# Substitutions in a minibinder against SixA

The target is the bacterial phosphohistidine phosphatase SixA.

Target sequence: MIRVFLVRHGIAADAAPGQPDESRPLTAKGRRRFRRTARAFARLGERVDKLITSPLVRAVQTAEILARALRQDEVGVLEELRSEVPPAKLFGALSQQIEDGEGVALVGHDPQMTKLVAALAQLDGNDADRIAFAKGGIVRIDVDAFPPAKNKPRWHLEPRAESAEEGLPLLEHPHGQDDHR

Starting binder sequence: SSPARFSTRNPGLGAFVAQLYNELSKRFGPAAVRDLNKSDFGLDDVDVDDPAAYRAALRKLAERIRRQ

The predicted pose of the binder on its target:
Amino acid sequence: MIRVFLVRHGIAADAAPGQPDESRPLTAKGRRRFRRTARAFARLGERVDKLITSPLVRAVQTAEILARALRQDEVGVLEELRSEVPPAKLFGALSQQIEDGEGVALVGHDPQMTKLVAALAQLDGNDADRIAFAKGGIVRIDVDAFPPAKNKPRWHLEPRAESAEEGLPLLEHPHGQDDHR
Amino acid sequence: SSPARFSTRNPGLGAFVAQLYNELSKRFGPAAVRDLNKSDFGLDDVDVDDPAAYRAALRKLAERIRRQ
């Protein structure tokens, strides 16, 4: 099995006038909060062999904080971790790089991160609509391949939490469930 | 092919690389920048606060992309 750690980037600043979206950095609050989450993750003692981020500044800064907590010497960059990229395209890239038995941390953005939880855990539309992936949160799902034939959701780590919670970050009711058509 | 990557040894290198990556990707498309790595231009030891170092790295990487 491959251990997949999905990481949604920390809290980012609004763009300054003329600043491109891809250059928006983490806020001081975002850095401070994610350092706590990264330390909580490190305390779990789980092995991460590869740490890969989207090329956006806020994701890269999140990956740097995580790498420090995990004592990782290197961070990879994949275009396929951009928010608009379908999970299937990311799976094509990962299948070429990630070997069975490895742990891989992936730093990216919504909506892709929420779609990745659904795709890796093979959730149906009703359960997929319940996913609540907070900025700076971490979700672990074990899979056999990309795309998965077998999966096992393990835990999630909410921002500010001191320990992981079993299972996926699911709301009691789906997001956007429409009561007012 | 190997993915682009950067060392965590040089504080701030990540943001420097991200800026280069996004600017080059915008100019040449994402496929052209896929293979950026730490060894190509000595980026591990770059002065991340020096605008001249940024411009030199950008020029060198752009030229390398054009020659491919």

All structures and binding effects described here are computed predictions, not laboratory measurements.

## Trial 1

The starting design, the initial baseline, receives p.Pro3Asp, p.Phe6Pro and p.Lys26Ser. Pro3 rests against target Leu78 and Gln97, while Lys26 pairs with target Glu22. Phe6, in the binder's strand, contacts target Val60, Glu64, Val75 and Val77 and shares a backbone hydrogen bond with Val75.

The variant is predicted to be strongly affinity-lowering, and no reliable bound arrangement emerges. Proline lacks both an aromatic ring and a backbone NH, making position 6 a plausible cause, although the three effects cannot be separated.

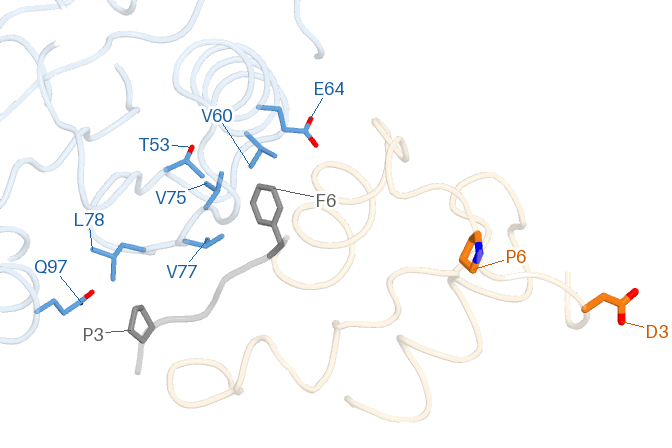
Substitutions p.Phe6Pro and p.Pro3Asp are overlaid on the baseline pose, with old side chains gray, new ones orange and target residues, including Val60, Val75, Val77 and Leu78, blue. These views use one predicted model apiece and draw its polar contacts as dashes; the description keeps to bonds found in a majority of the models.

## Trial 2

Substitution p.Leu61Ile alters a third-helix residue with no stable target contact. On a quick reading of the prediction, it seems binding-neutral. Isoleucine also stays off the interface and presumably serves the same hydrophobic role.

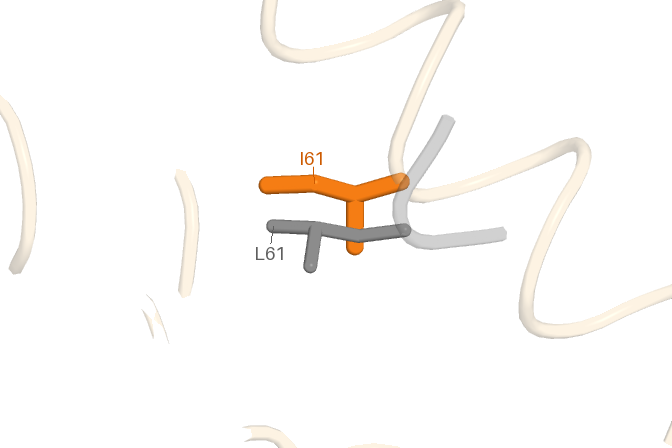
The p.Leu61Ile site has no target residue near enough to draw.

## Trial 3

In the first helix, p.Gln19Leu replaces a glutamine that only grazes target Val57. Due to this substitution, the modelled interaction is reinforced, and the variant becomes the baseline.

Leu19 settles against target Ser23 and Val57, although binder Asn22 loses its packing against target Pro55. The gain probably comes from covering the valine with a nonpolar side chain.

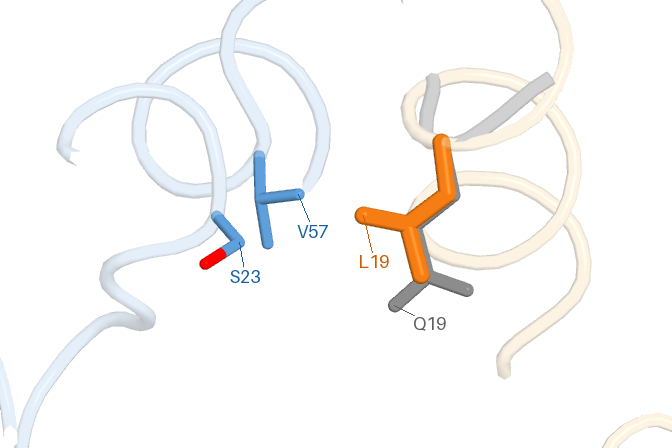
Substitution p.Gln19Leu appears beside target Ser23 and Val57.

## Trial 4

Substitution p.Glu23Asp shortens a first-helix side chain that has no lasting target contact. The variant is predicted to bind about as well, and the baseline stands. Asp23 keeps the charge and likewise finds no partner, while binder Tyr21 loses its packing against target Glu79 at no evident cost.

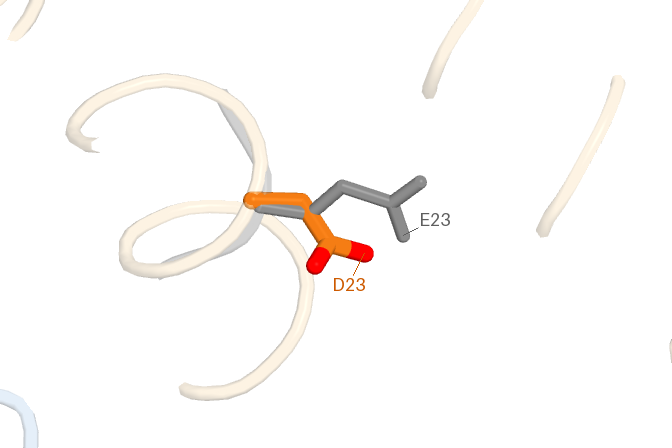
The p.Glu23Asp site is shown with no target residue nearby.

## Trial 5

Substitution p.Thr8Tyr falls in the loop after the strand. Thr8 hydrogen-bonds to the target backbone at Gln72 and Asp73 and lies against Asp73 and Glu74.

Bearing this substitution, the binder is expected to bind far less strongly, and the change is dropped. The variant cannot be placed reliably on the target, perhaps because the ring is too bulky where the two backbones approach.

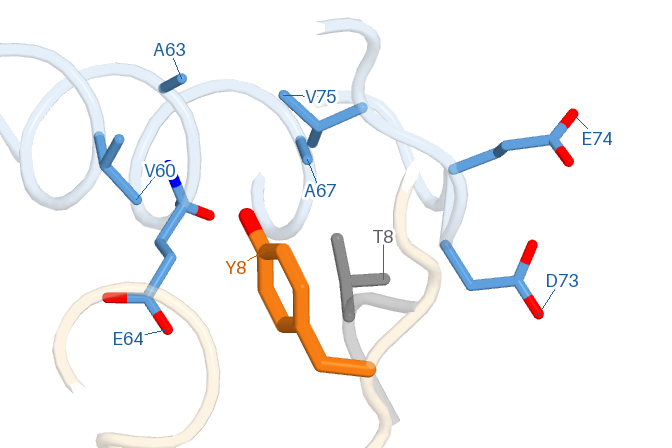
Substitution p.Thr8Tyr is drawn with target residues including Glu64, Ala67, Asp73 and Val75.

## Trial 6

This trial combines p.Pro3Gly, p.Arg5Thr and p.Thr8Val. Pro3 contacts target Leu78 and Gln97, strand residue Arg5 forms a salt bridge with target Glu74, and Thr8 bonds to the target backbone.

The prediction classes the variant as affinity-preserving, and it is not adopted. Gly3 loses contact, and Thr5 only brushes target residues 74–76. Val8 keeps the backbone bond to target Asp73, adds one to Arg68, and contacts Glu64 and Ala67. Binder Tyr21 gains a hydrogen bond to target Glu79. Valine, close to threonine in shape, appears to fit, though gains may be masking losses.

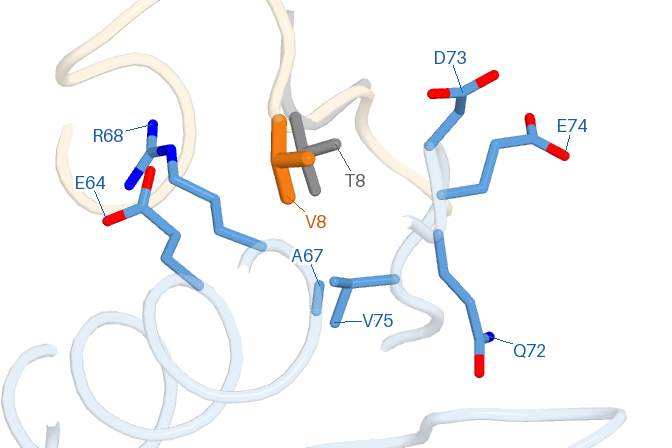
Substitution p.Thr8Val is shown among target residues including Glu64, Ala67, Arg68 and Asp73.

## Trial 7

Substitutions p.Leu13Arg, p.Glu23Asp and p.Ser39Asn arrive together. Leu13, at the start of the first helix, lightly touches target Glu64. Neither Glu23 nor loop residue Ser39 has a stable target contact.

The combination seems to help predicted binding, and all three substitutions enter the baseline. The Arg13 backbone hydrogen-bonds to target Glu64, while Asp23 and Asn39 remain unengaged. Binder Thr8 gains a bond to the target's Glu74 backbone and shifts its packing from Glu74 to Val75. Binder Arg9 meets target Asp73, and binder Phe6 leaves target Glu64. A positive charge may suit this acidic neighbourhood, but the trial does not isolate it.

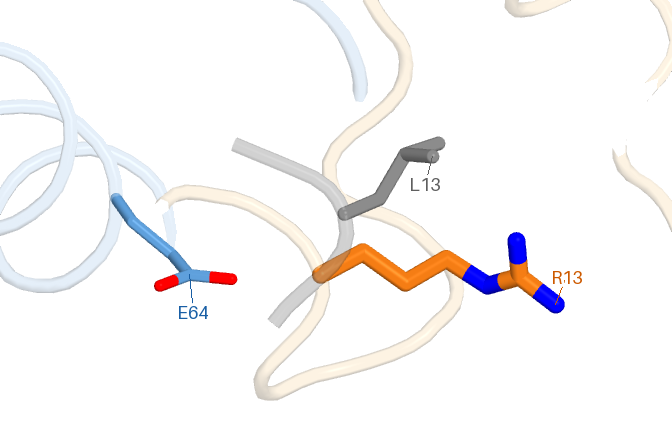
Substitution p.Leu13Arg appears beside target Glu64.

## Trial 8

Substitution p.Ser7His changes a strand residue that skims target Asp73. As a result, the computed interaction is undermined, and serine stays.

His7 only brushes target Asp73 and Glu74. Binder Thr8 and Gly12 lose hydrogen bonds to target Glu74 and Glu64, respectively, and binder Arg9 leaves target Asp73. The larger side chain may unsettle the adjoining loop.

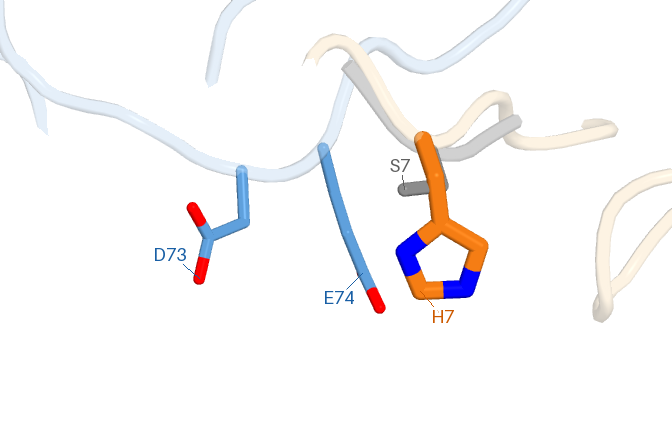
Substitution p.Ser7His is drawn with target Asp73 and Glu74.

## Trial 9

In the first helix, p.Ser25Lys replaces a serine in marginal contact with target Glu79. The variant is predicted to bind the target far worse and is set aside.

Lys25 forms a salt bridge with target Glu79 but also approaches the positive target Arg82. Binder Asn22 loses its hydrogen bond to that arginine, and binder Pro30 loses contact with Glu79. Repulsion and crowding probably outweigh the new ion pair.

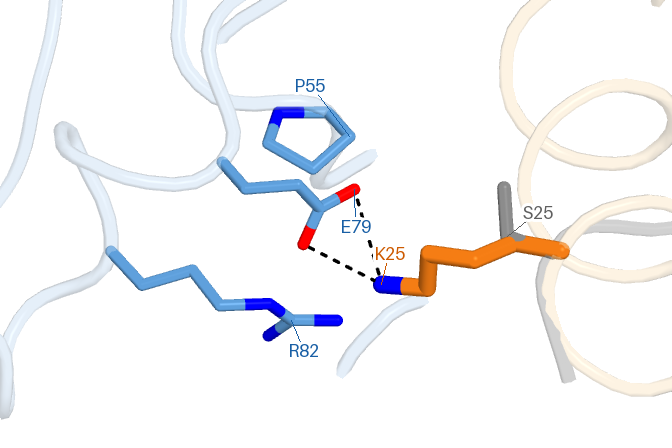
Substitution p.Ser25Lys is shown with target Pro55, Glu79 and Arg82.

## Trial 10

Substitution p.Ala62Glu adds a charge at a third-helix position outside the interface. Bearing it, the binder has essentially unchanged predicted strength, so the baseline holds. Glu62 stays clear of the target too. Binder Thr8 gains packing against target Glu74, while binder Pro3 loses target Leu78.

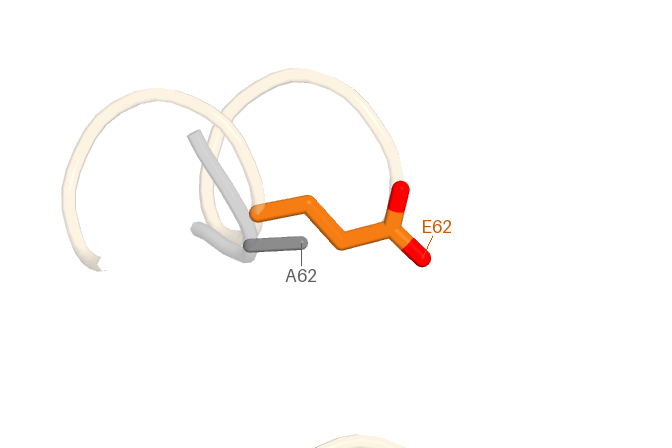
The p.Ala62Glu site appears without any target neighbour.

## Trial 11

Substitution p.Leu19Ile reshapes the side chain lying against target Ser23 and Val57. The variant is modelled as affinity-preserving, and leucine stays. Ile19 retains only the Val57 contact, suggesting that covering this valine matters more than reaching the serine.

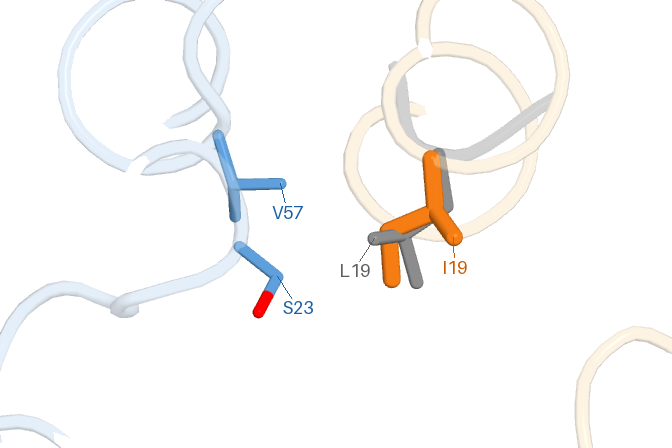
Substitution p.Leu19Ile appears beside target Ser23 and Val57.

## Trial 12

Substitution p.Arg5His removes the strand arginine that pairs with target Glu74. In the prediction it seems binding-neutral, and the baseline is kept. His5 lies along target Glu74, Val75 and Gly76 without a salt bridge. As in trial 6, that ion pair appears dispensable.

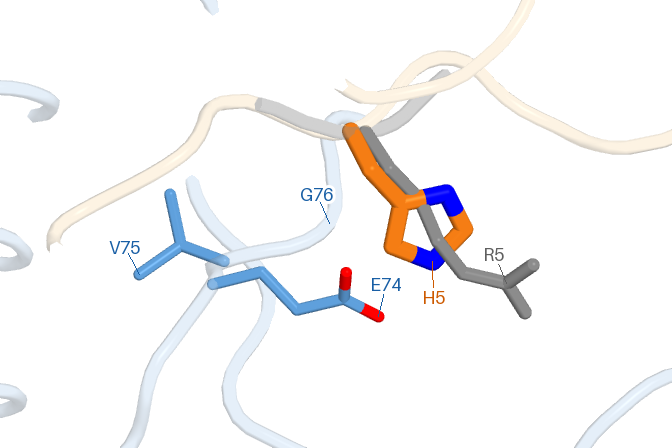
Substitution p.Arg5His is drawn with target Glu74, Val75 and Gly76.

## Trial 13

Substitution p.Asn22Phe replaces a first-helix amide that hydrogen-bonds to target Arg82 and the backbone of target Pro55. Due to this change, the predicted interaction is weakened, and asparagine is retained.

Phe22 contacts target Glu22, Pro55, Leu56 and Val57 but makes neither bond. Binder Thr8 and Arg9 also lose contacts, though binder Phe6 regains target Glu64. Added packing apparently cannot replace well-placed polar groups here.

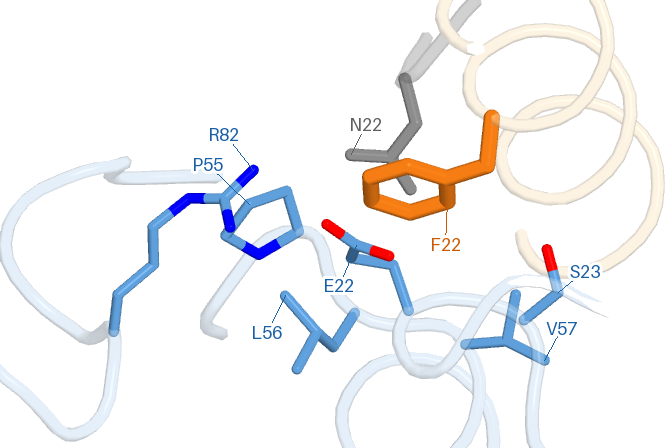
Substitution p.Asn22Phe is shown with target residues including Glu22, Pro55, Val57 and Arg82.

## Trial 14

Substitution p.Arg13Glu reverses the charge of a residue whose backbone bonds to target Glu64. The variant is expected to bind far worse and is discarded.

Glu13 scarcely touches target Glu64, and binder Gly12 loses its own bond to that residue. Binder Pro3 and Thr8 also lose contacts, although binder Arg34 gains a salt bridge with target Glu80. Repulsion between carboxylates, which neither leucine nor arginine would cause, is a likely explanation.

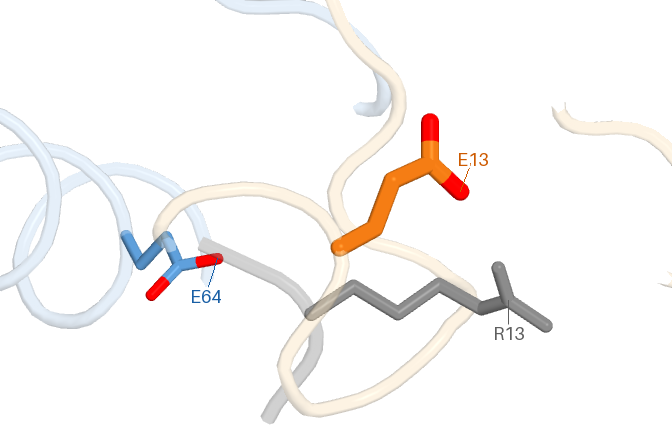
Substitution p.Arg13Glu appears beside target Glu64.

## Trial 15

Substitution p.Lys38Phe changes a loop lysine that pairs with target Glu74 in the starting design but has no stable target contact in the baseline. Bearing it, the binder is predicted to bind far more strongly and becomes the new baseline.

Phe38 makes no lasting target contact either. Binder Arg34 gains a salt bridge with target Glu80, and binder Asn39 hydrogen-bonds to target Glu74, which loses its salt bridge to binder Arg5. These contacts do not readily explain so large a gain. An effect on the binder's own conformation is possible.

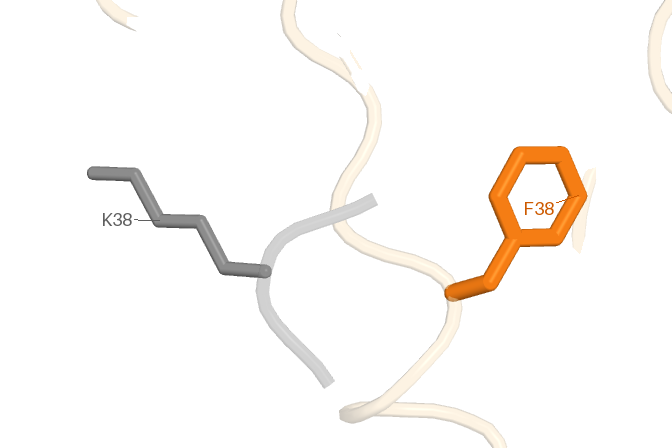
Substitution p.Lys38Phe is shown with the old binder overlaid on the new pose and no target residue in range.

## Trial 16

This trial joins p.Pro3Phe, p.Thr8Gln and p.Asn22Leu. Pro3 contacts target Leu78 and Gln97, Thr8 bonds to the target backbone at Gln72 and Asp73, and Asn22 bonds to target Pro55 and Arg82.

The variant is computed to be affinity-lowering and is not kept. Phe3 adds contact with target Gly76. Gln8 keeps the backbone pairing with target Asp73 and bonds to target Arg68, but loses threonine's side-chain bonds. Leu22 touches target Glu22 and Pro55 without hydrogen bonding, and binder Arg9 leaves target Asp73. The lost polar contacts echo trial 13, although no single substitution can be blamed.

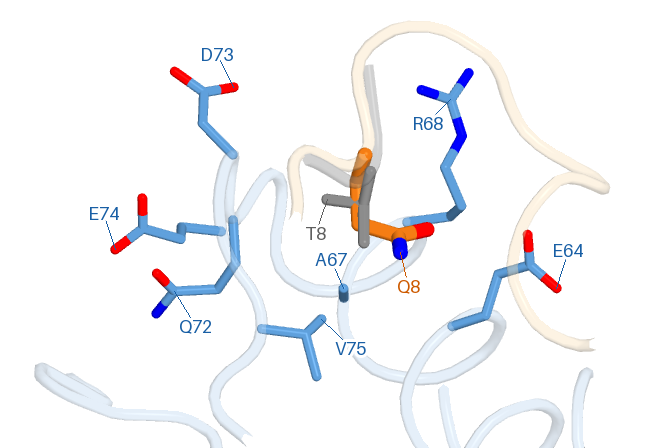
Substitution p.Thr8Gln is drawn with target residues including Ala67, Arg68, Gln72 and Asp73.

## What the target wants from a binder

The best design comes from trial 15 and carries p.Leu13Arg, p.Gln19Leu, p.Glu23Asp, p.Lys38Phe and p.Ser39Asn. It is predicted to bind far better than the starting design.

Final sequence: SSPARFSTRNPGRGAFVALLYNDLSKRFGPAAVRDLNFNDFGLDDVDVDDPAAYRAALRKLAERIRRQ

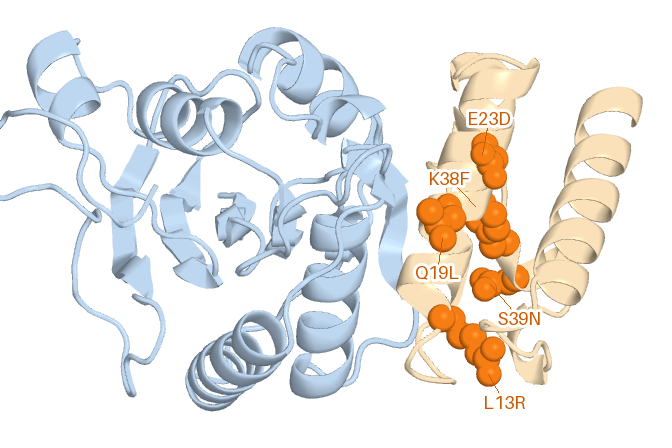
The whole final complex shows the target in pale blue and the binder in pale orange, with substituted side chains as orange spheres.

The predictions favor backbone pairing of binder Ala4, Phe6 and Thr8 with target Val77, Val75 and Asp73, with a compact, branched side chain at position 8. Nonpolar binder residues cover the target's valines: Phe6 lies over Val60, Val75 and Val77, while Ala18 and leucine or isoleucine at position 19 cover Val57.

Among polar contacts, they favor the backbone of binder residues 12–14 gripping target Glu64, with arginine at position 13, and binder Asn22 bridging target Pro55 and Arg82. Phenylalanine is strongly preferred to lysine at binder position 38, apparently through an indirect effect. Binder positions 5, 23, 61 and 62 tolerate the substitutions tried.

In the binder, the predictions disfavor histidine at position 7, tyrosine at 8, glutamate at 13, a hydrophobic replacement at 22, lysine at 25 and, less certainly, proline in the strand.